# Substitution by substitution: a nanobody against a DUF2958 protein

The target was a bacterial DUF2958 domain-containing protein.

Target sequence: MQDKLKFLEAFISKTQLIAIKNFLGTEEKDFYIAKINEVFETIKNMPKTYDTDGEGDSAIVYLHYFINDSDFYITEKDIEDEQLQAFGLVSLSGDEPELGYVPISELIDMNVELDLYWSHKTLKKVIEEF

Starting nanobody, numbered sequentially along the chain: QVQLVEYGGGSVQAGGYLRLSCVASGSTSRIVRMGWYRQAPGKERELVASIFPGDETFYADSVKGRFTISRDNAKNTVYLQMNSLKPEDTAVYYCAAQLLRSLDLDYWGQGTQVTVSS

Modelled complex:
């Protein structure tokens, strides 16, 4: 558990990690332990940048981050430096979403929240909900 | 904005049963977690039972096997079936909810008294 939490410091904001750690001391801890494990495995196993050649809208959104009215839907990551950049759909303040690269470290510095209730779905499905 | 109202509290003898309900109104589609908490006089509020997406449930050890949380999404209602009641279960019971894009339980009902006499 400690090794997974340390790894996740690069992918979950400090504020959110503190809240999650507090729940680990409660009767609901098994839910949050399962979520930590799921997110850890998701990040470890998700495609690297450029591995999803030809998938287009069929690419899976593995991570959803949000802050206020902005949303970030991540389909790929660059695991060489873990914090260099990810690729996905970006919707800023409800504006029309655009595909692009996003530095995960910048998202963490903005204090985004990782959506712990995210169900993996395609970019097509996400775009249809706009 | 969500409002929570508890029903079903009252007095019962040890070994009896009660069923509490919590009716939610307002922005109920945004609710991701609900739970029942209780507070006895001079004690801290404690979890009794909670229900998460996919109907995953959690219980305090003191009520496991005796209490069951369930929900009816069509009625925006969460239930607590309390069987084999003990005097130690005497408390004010509160319904609480967590909404999407929140880290904690932000909405609480006013509470309903449960009294179990020996």

All structures and binding outcomes here were predicted by computation, and none was measured in an experiment.

## p.Phe52Met + p.Leu103Trp

Taken on its own, p.Phe52Met + p.Leu103Trp appeared to disfavor predicted binding. It replaced an aromatic ring in the binder's CDR2 with a flexible chain and added bulk to CDR3. Neither the starting nanobody nor the mutant could be placed reliably on the target, so no contact explained the decline. The starting nanobody remained the parent sequence, the best design so far.

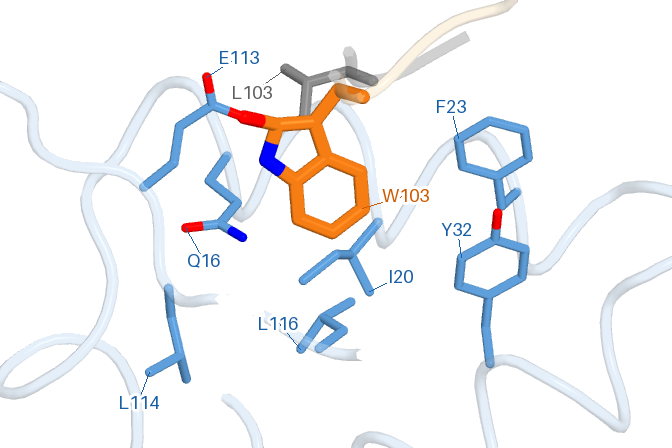
Binder p.Leu103Trp, with the old side chain in gray, the new in orange, and target residues including Gln16, Phe23 and Glu113 in blue. Only one of the repeated predictions is pictured each time, with dashes for its possible hydrogen bonds; some don't hold up in repeat predictions, and the text doesn't count them.

## p.Ser50Ile + p.Phe52Val + p.Gln98Ser + p.Arg101Trp

Predicted affinity after p.Ser50Ile + p.Phe52Val + p.Gln98Ser + p.Arg101Trp was reduced. CDR2 received two branched hydrophobic residues, while CDR3 lost an amide and traded a positive charge for an indole. The binding mode stayed uncertain, leaving the cause unknown, and the substitutions were dropped.

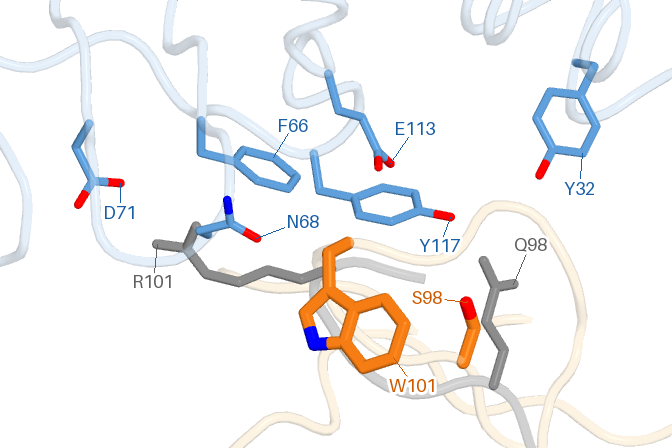
Binder p.Gln98Ser + p.Arg101Trp, with target residues including Phe66, Asp71 and Tyr117.

## p.Ser50Thr + p.Leu103Phe

The p.Ser50Thr + p.Leu103Phe mutant was predicted to bind more weakly than the parent sequence. It added a methyl group in CDR2 and an aromatic ring in CDR3, again without a dependable complex to interpret. Neither was kept.

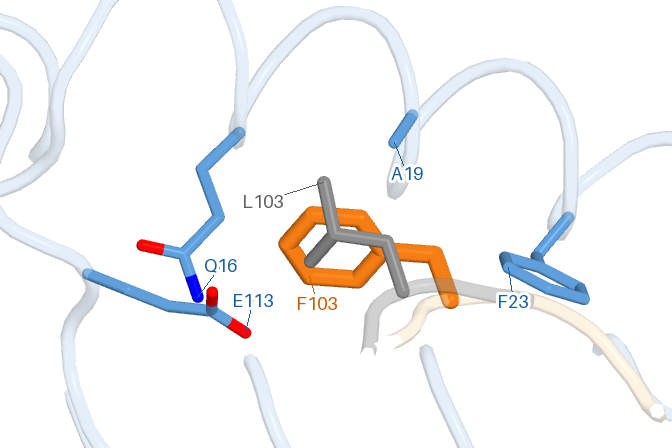
Binder p.Leu103Phe, with target Gln16, Ala19, Phe23 and Glu113.

## p.Gln98Asn + p.Asp104Ser

As a pair, p.Gln98Asn + p.Asp104Ser appeared to disfavor modelled binding. Shortening an amide side chain and removing a negative charge in CDR3 left the nanobody's placement unresolved, and the parent sequence stood.

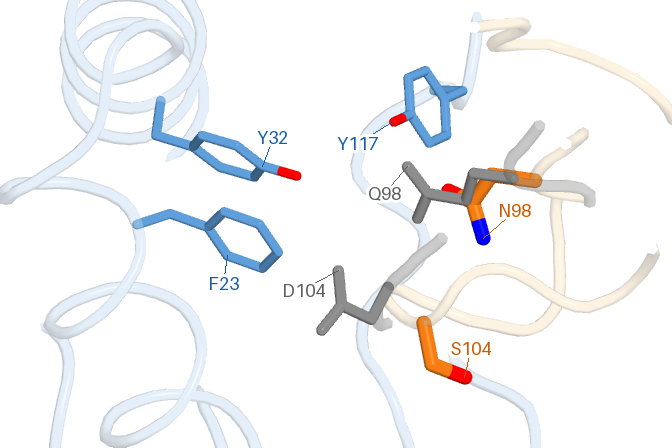
Binder p.Gln98Asn + p.Asp104Ser, with target Phe23, Tyr32 and Tyr117.

## p.Pro53Ser

Computed affinity after p.Pro53Ser was greatly improved. A credible binding mode emerged, although the new CDR2 serine only grazed target Tyr117. So slight a contact hardly explained the gain. Proline restricts the backbone and lacks an amide hydrogen, so its removal may have let the loop adopt a more suitable shape. This mutant became the parent sequence.

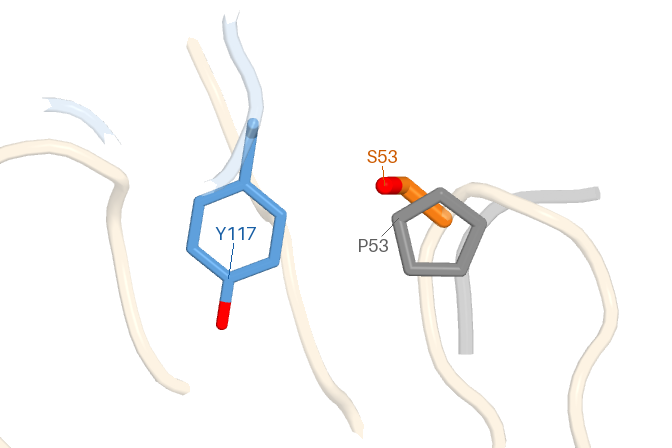
Binder p.Pro53Ser, with target Tyr117.

## p.Phe52Glu + p.Leu100Met + p.Ser102Asn + p.Leu103Lys

With p.Phe52Glu + p.Leu100Met + p.Ser102Asn + p.Leu103Lys, the nanobody was expected to bind far more weakly than the parent sequence. In CDR2, Phe52 had rested against target Glu28, Phe31 and Tyr32. In CDR3, Leu100 had met target Tyr117, Ser102 had brushed target Glu113, and Leu103 had lain against target Gln16, Ala19 and Glu113.

The mutant had no reliable placement and was discarded. Putting charges at two hydrophobic packing positions may have been costly, but no single substitution could be blamed.

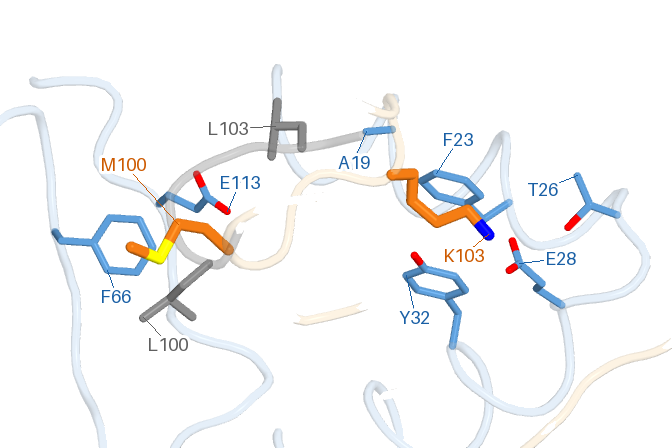
Binder p.Leu100Met + p.Leu103Lys overlaid on the earlier pose, with target residues including Ala19, Phe66 and Glu113.

## p.Leu100Lys + p.Arg101Gly

Taken on its own, p.Leu100Lys + p.Arg101Gly appeared to disfavor predicted binding strongly. Binder Arg101 had packed against target Phe66, hydrogen-bonded to the backbone of target Asn68 and formed a salt bridge with target Asp71. Glycine has no side chain to do this work, and the leucine against target Tyr117 was also replaced. These losses plausibly explained why the binding mode became uncertain. The parent sequence was retained.

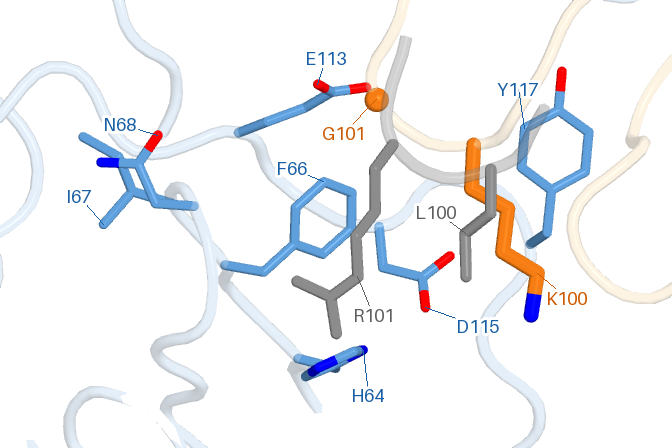
Binder p.Leu100Lys + p.Arg101Gly overlaid on the earlier pose, with target residues including Phe66, Asn68 and Tyr117.

## p.Phe52Asp + p.Glu56Asp + p.Leu100Lys + p.Arg101Gly

Predicted affinity after p.Phe52Asp + p.Glu56Asp + p.Leu100Lys + p.Arg101Gly was improved, and the nanobody shifted on the target. In CDR2, Phe52 and Glu56 had both leaned on target Phe31, whereas the two aspartates formed salt bridges with target Lys35. Asp52 also packed against target Tyr117, while Asp56 came near the like charge of target Glu38. In CDR3, Lys100 lay against target Phe66, and Gly101 only skimmed target Phe66 and Glu113.

Unchanged residues found new partners too. Binder Arg33 moved from target Phe23 to target Phe31 and Tyr117, binder Tyr37 replaced binder Leu47 against target Glu27, and binder Ser50 lost its hydrogen bond to target Glu28.

The same CDR3 pair had fared badly alone, so the CDR2 pair made the difference, perhaps by anchoring the new orientation at target Lys35. An acid at position 52 was no guarantee, since glutamate there had been part of a much poorer mutant. All four substitutions entered the parent sequence.

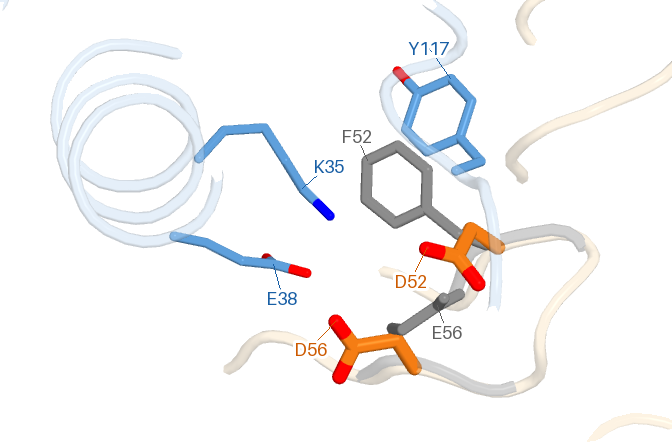
Binder p.Phe52Asp + p.Glu56Asp, with the old binder overlaid on the new pose beside target Lys35, Glu38 and Tyr117.

## p.Gln98His

The p.Gln98His mutant was computed to bind far more weakly than the parent sequence. Gln98 in CDR3 had both packed against and hydrogen-bonded to target Tyr117. With histidine, no trustworthy complex remained, possibly because its rigid ring could not reproduce the reach and bonding geometry of glutamine. Gln98 stayed.

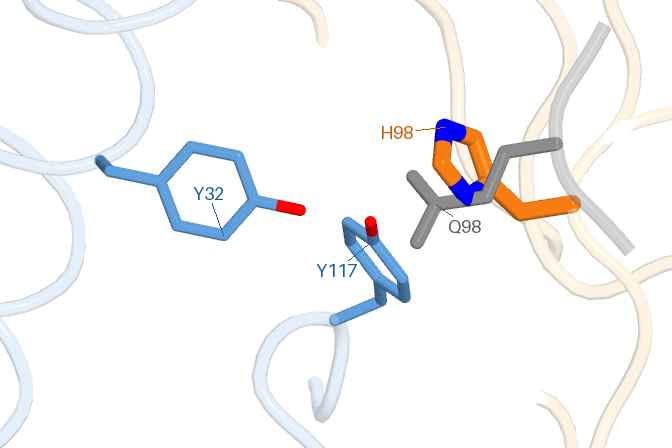
Binder p.Gln98His, with target Tyr32 and Tyr117.

## p.Lys100Leu + p.Asp104Leu

Together, p.Lys100Leu + p.Asp104Leu appeared to disfavor modelled binding heavily. In CDR3, Lys100 had contacted target Phe66, and Asp104 had contacted target Phe23. Leucine might seem a natural partner for those rings, yet the mutant lost its defined placement and was set aside. The contacts did not reveal which substitution was responsible.

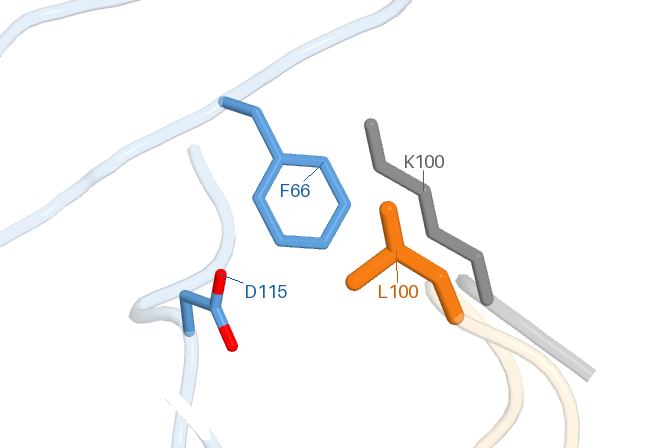
Binder p.Lys100Leu, with target Phe66 and Asp115.

## p.Lys100Thr

Expected affinity after p.Lys100Thr was sharply reduced, and the binding mode became unclear. This mutant isolated binder position 100. Threonine may have been too short to match lysine's packing against target Phe66, or the positive charge may have mattered. Lys100 was kept.

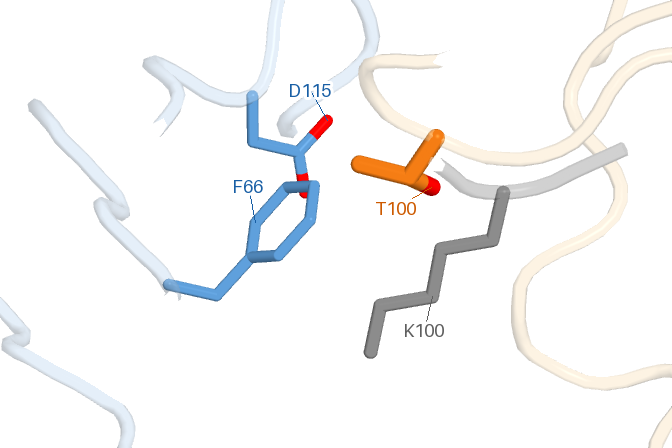
Binder p.Lys100Thr, with target Phe66 and Asp115.

## p.Leu105Ile

With p.Leu105Ile, the nanobody was predicted to bind far more weakly than the parent sequence. Leu105 in CDR3 had made only marginal contact with target Glu28, too little to explain the loss of a reliable pose. Isoleucine branches closer to the backbone and may have disturbed the loop. It was not carried forward.

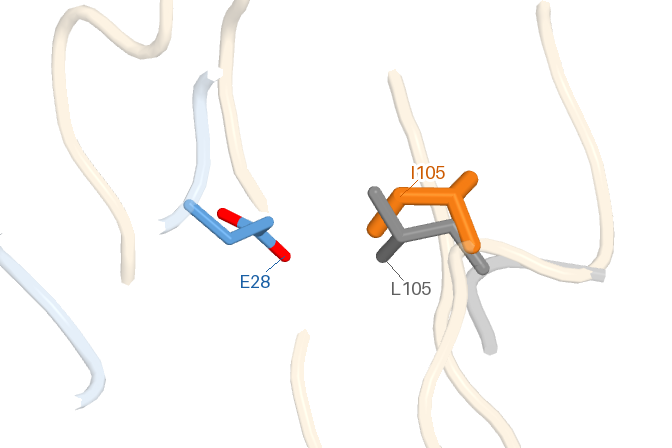
Binder p.Leu105Ile overlaid on the earlier pose, with target Glu28.

## p.Ser53Thr + p.Asp56Thr

As a pair, p.Ser53Thr + p.Asp56Thr appeared to disfavor computed binding strongly. Neither CDR2 threonine held a consistent contact. Binder Ser53's light touch on target Tyr117 was gone, as was binder Asp56's salt bridge to target Lys35. Those losses, or the added branching in the loop, apparently outweighed any relief of repulsion from target Glu38. The parent sequence stood.

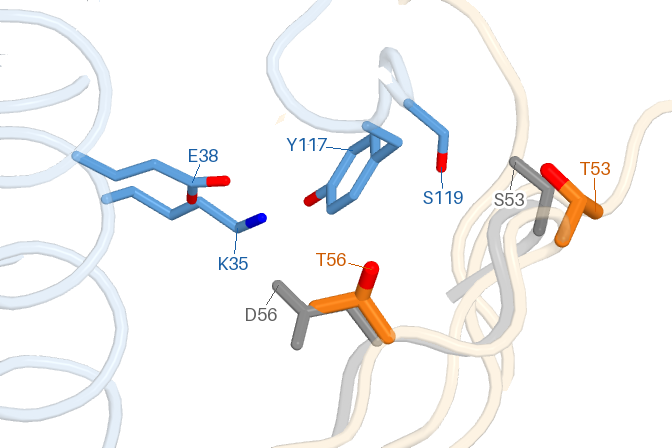
Binder p.Ser53Thr + p.Asp56Thr, with target Lys35, Glu38, Tyr117 and Ser119.

## p.Thr28Val + p.Asp104Gly

Modelled affinity after p.Thr28Val + p.Asp104Gly was improved. Binder position 28, in CDR1, made no lasting target contact before or after. In CDR3, Asp104 had packed against target Phe23, which glycine scarcely reached, so these contacts did not explain the gain. Removing a charge or freeing the backbone may have helped, but neither substitution was tested alone. Both joined the parent sequence.

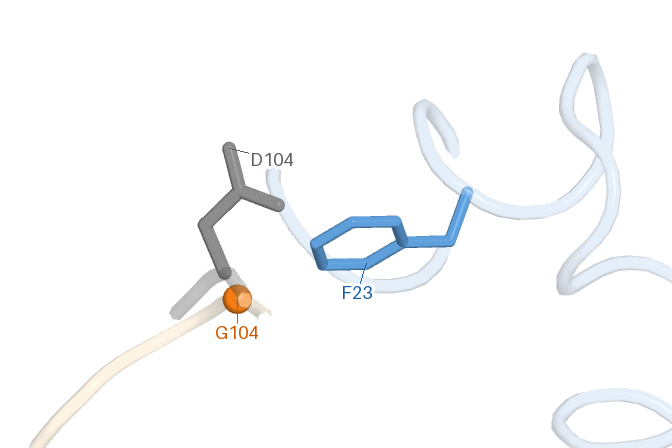
Binder p.Asp104Gly, with target Phe23.

## p.Gln98His + p.Leu105Ile

The p.Gln98His + p.Leu105Ile mutant was predicted to bind far more weakly than the parent sequence. Binder Gln98 had still hydrogen-bonded to target Tyr117, and binder Leu105 had still grazed target Glu28. As with each substitution separately, no convincing complex remained, and the pair was rejected.

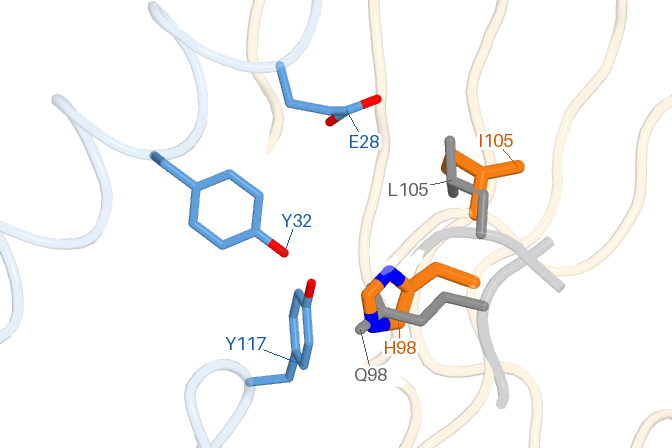
Binder p.Gln98His + p.Leu105Ile, with target Glu28, Tyr32 and Tyr117.

## The resulting nanobody

The best design carried p.Thr28Val + p.Phe52Asp + p.Pro53Ser + p.Glu56Asp + p.Leu100Lys + p.Arg101Gly + p.Asp104Gly. Its predicted binding was far better than the starting nanobody's, with moderate confidence in the interface.

Final sequence: QVQLVEYGGGSVQAGGYLRLSCVASGSVSRIVRMGWYRQAPGKERELVASIDSGDDTFYADSVKGRFTISRDNAKNTVYLQMNSLKPEDTAVYYCAAQLKGSLGLDYWGQGTQVTVSS

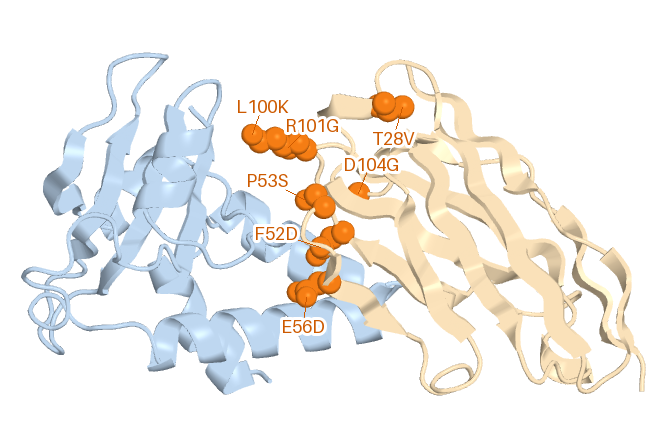
The whole final complex, with the target in pale blue, the binder in pale orange and side chains that differ from the start as orange spheres.

## What this target wants from a binder

The predictions favored surrounding target Tyr117 with binder Val32, Arg33, Asp52 and a hydrogen-bonding Gln98. They also favored complementary charges: binder Arg33 with target Glu28, framework Arg45 with target Glu27, and binder Asp52 with target Lys35. Binder Asp56 was less clearly useful, ending near target Glu38 without its earlier salt bridge.

Hydrophobic binder residues covered the target's helices, with Leu47 and Phe58 on target Phe31 and Leu103 on target Ala19. Framework Tyr37 hydrogen-bonded to target Glu28, and a long lysine at binder position 100 suited target Phe66.

In the binder's loops, the predictions preferred serine to proline at 53 and disfavored histidine at 98, threonine at 100 and isoleucine at 105. Paired threonines at 53 and 56 and paired leucines at 100 and 104 also fared poorly. Lys100 with Gly101 was favored only alongside the two CDR2 aspartates, so the predictions supported keeping those four residues together.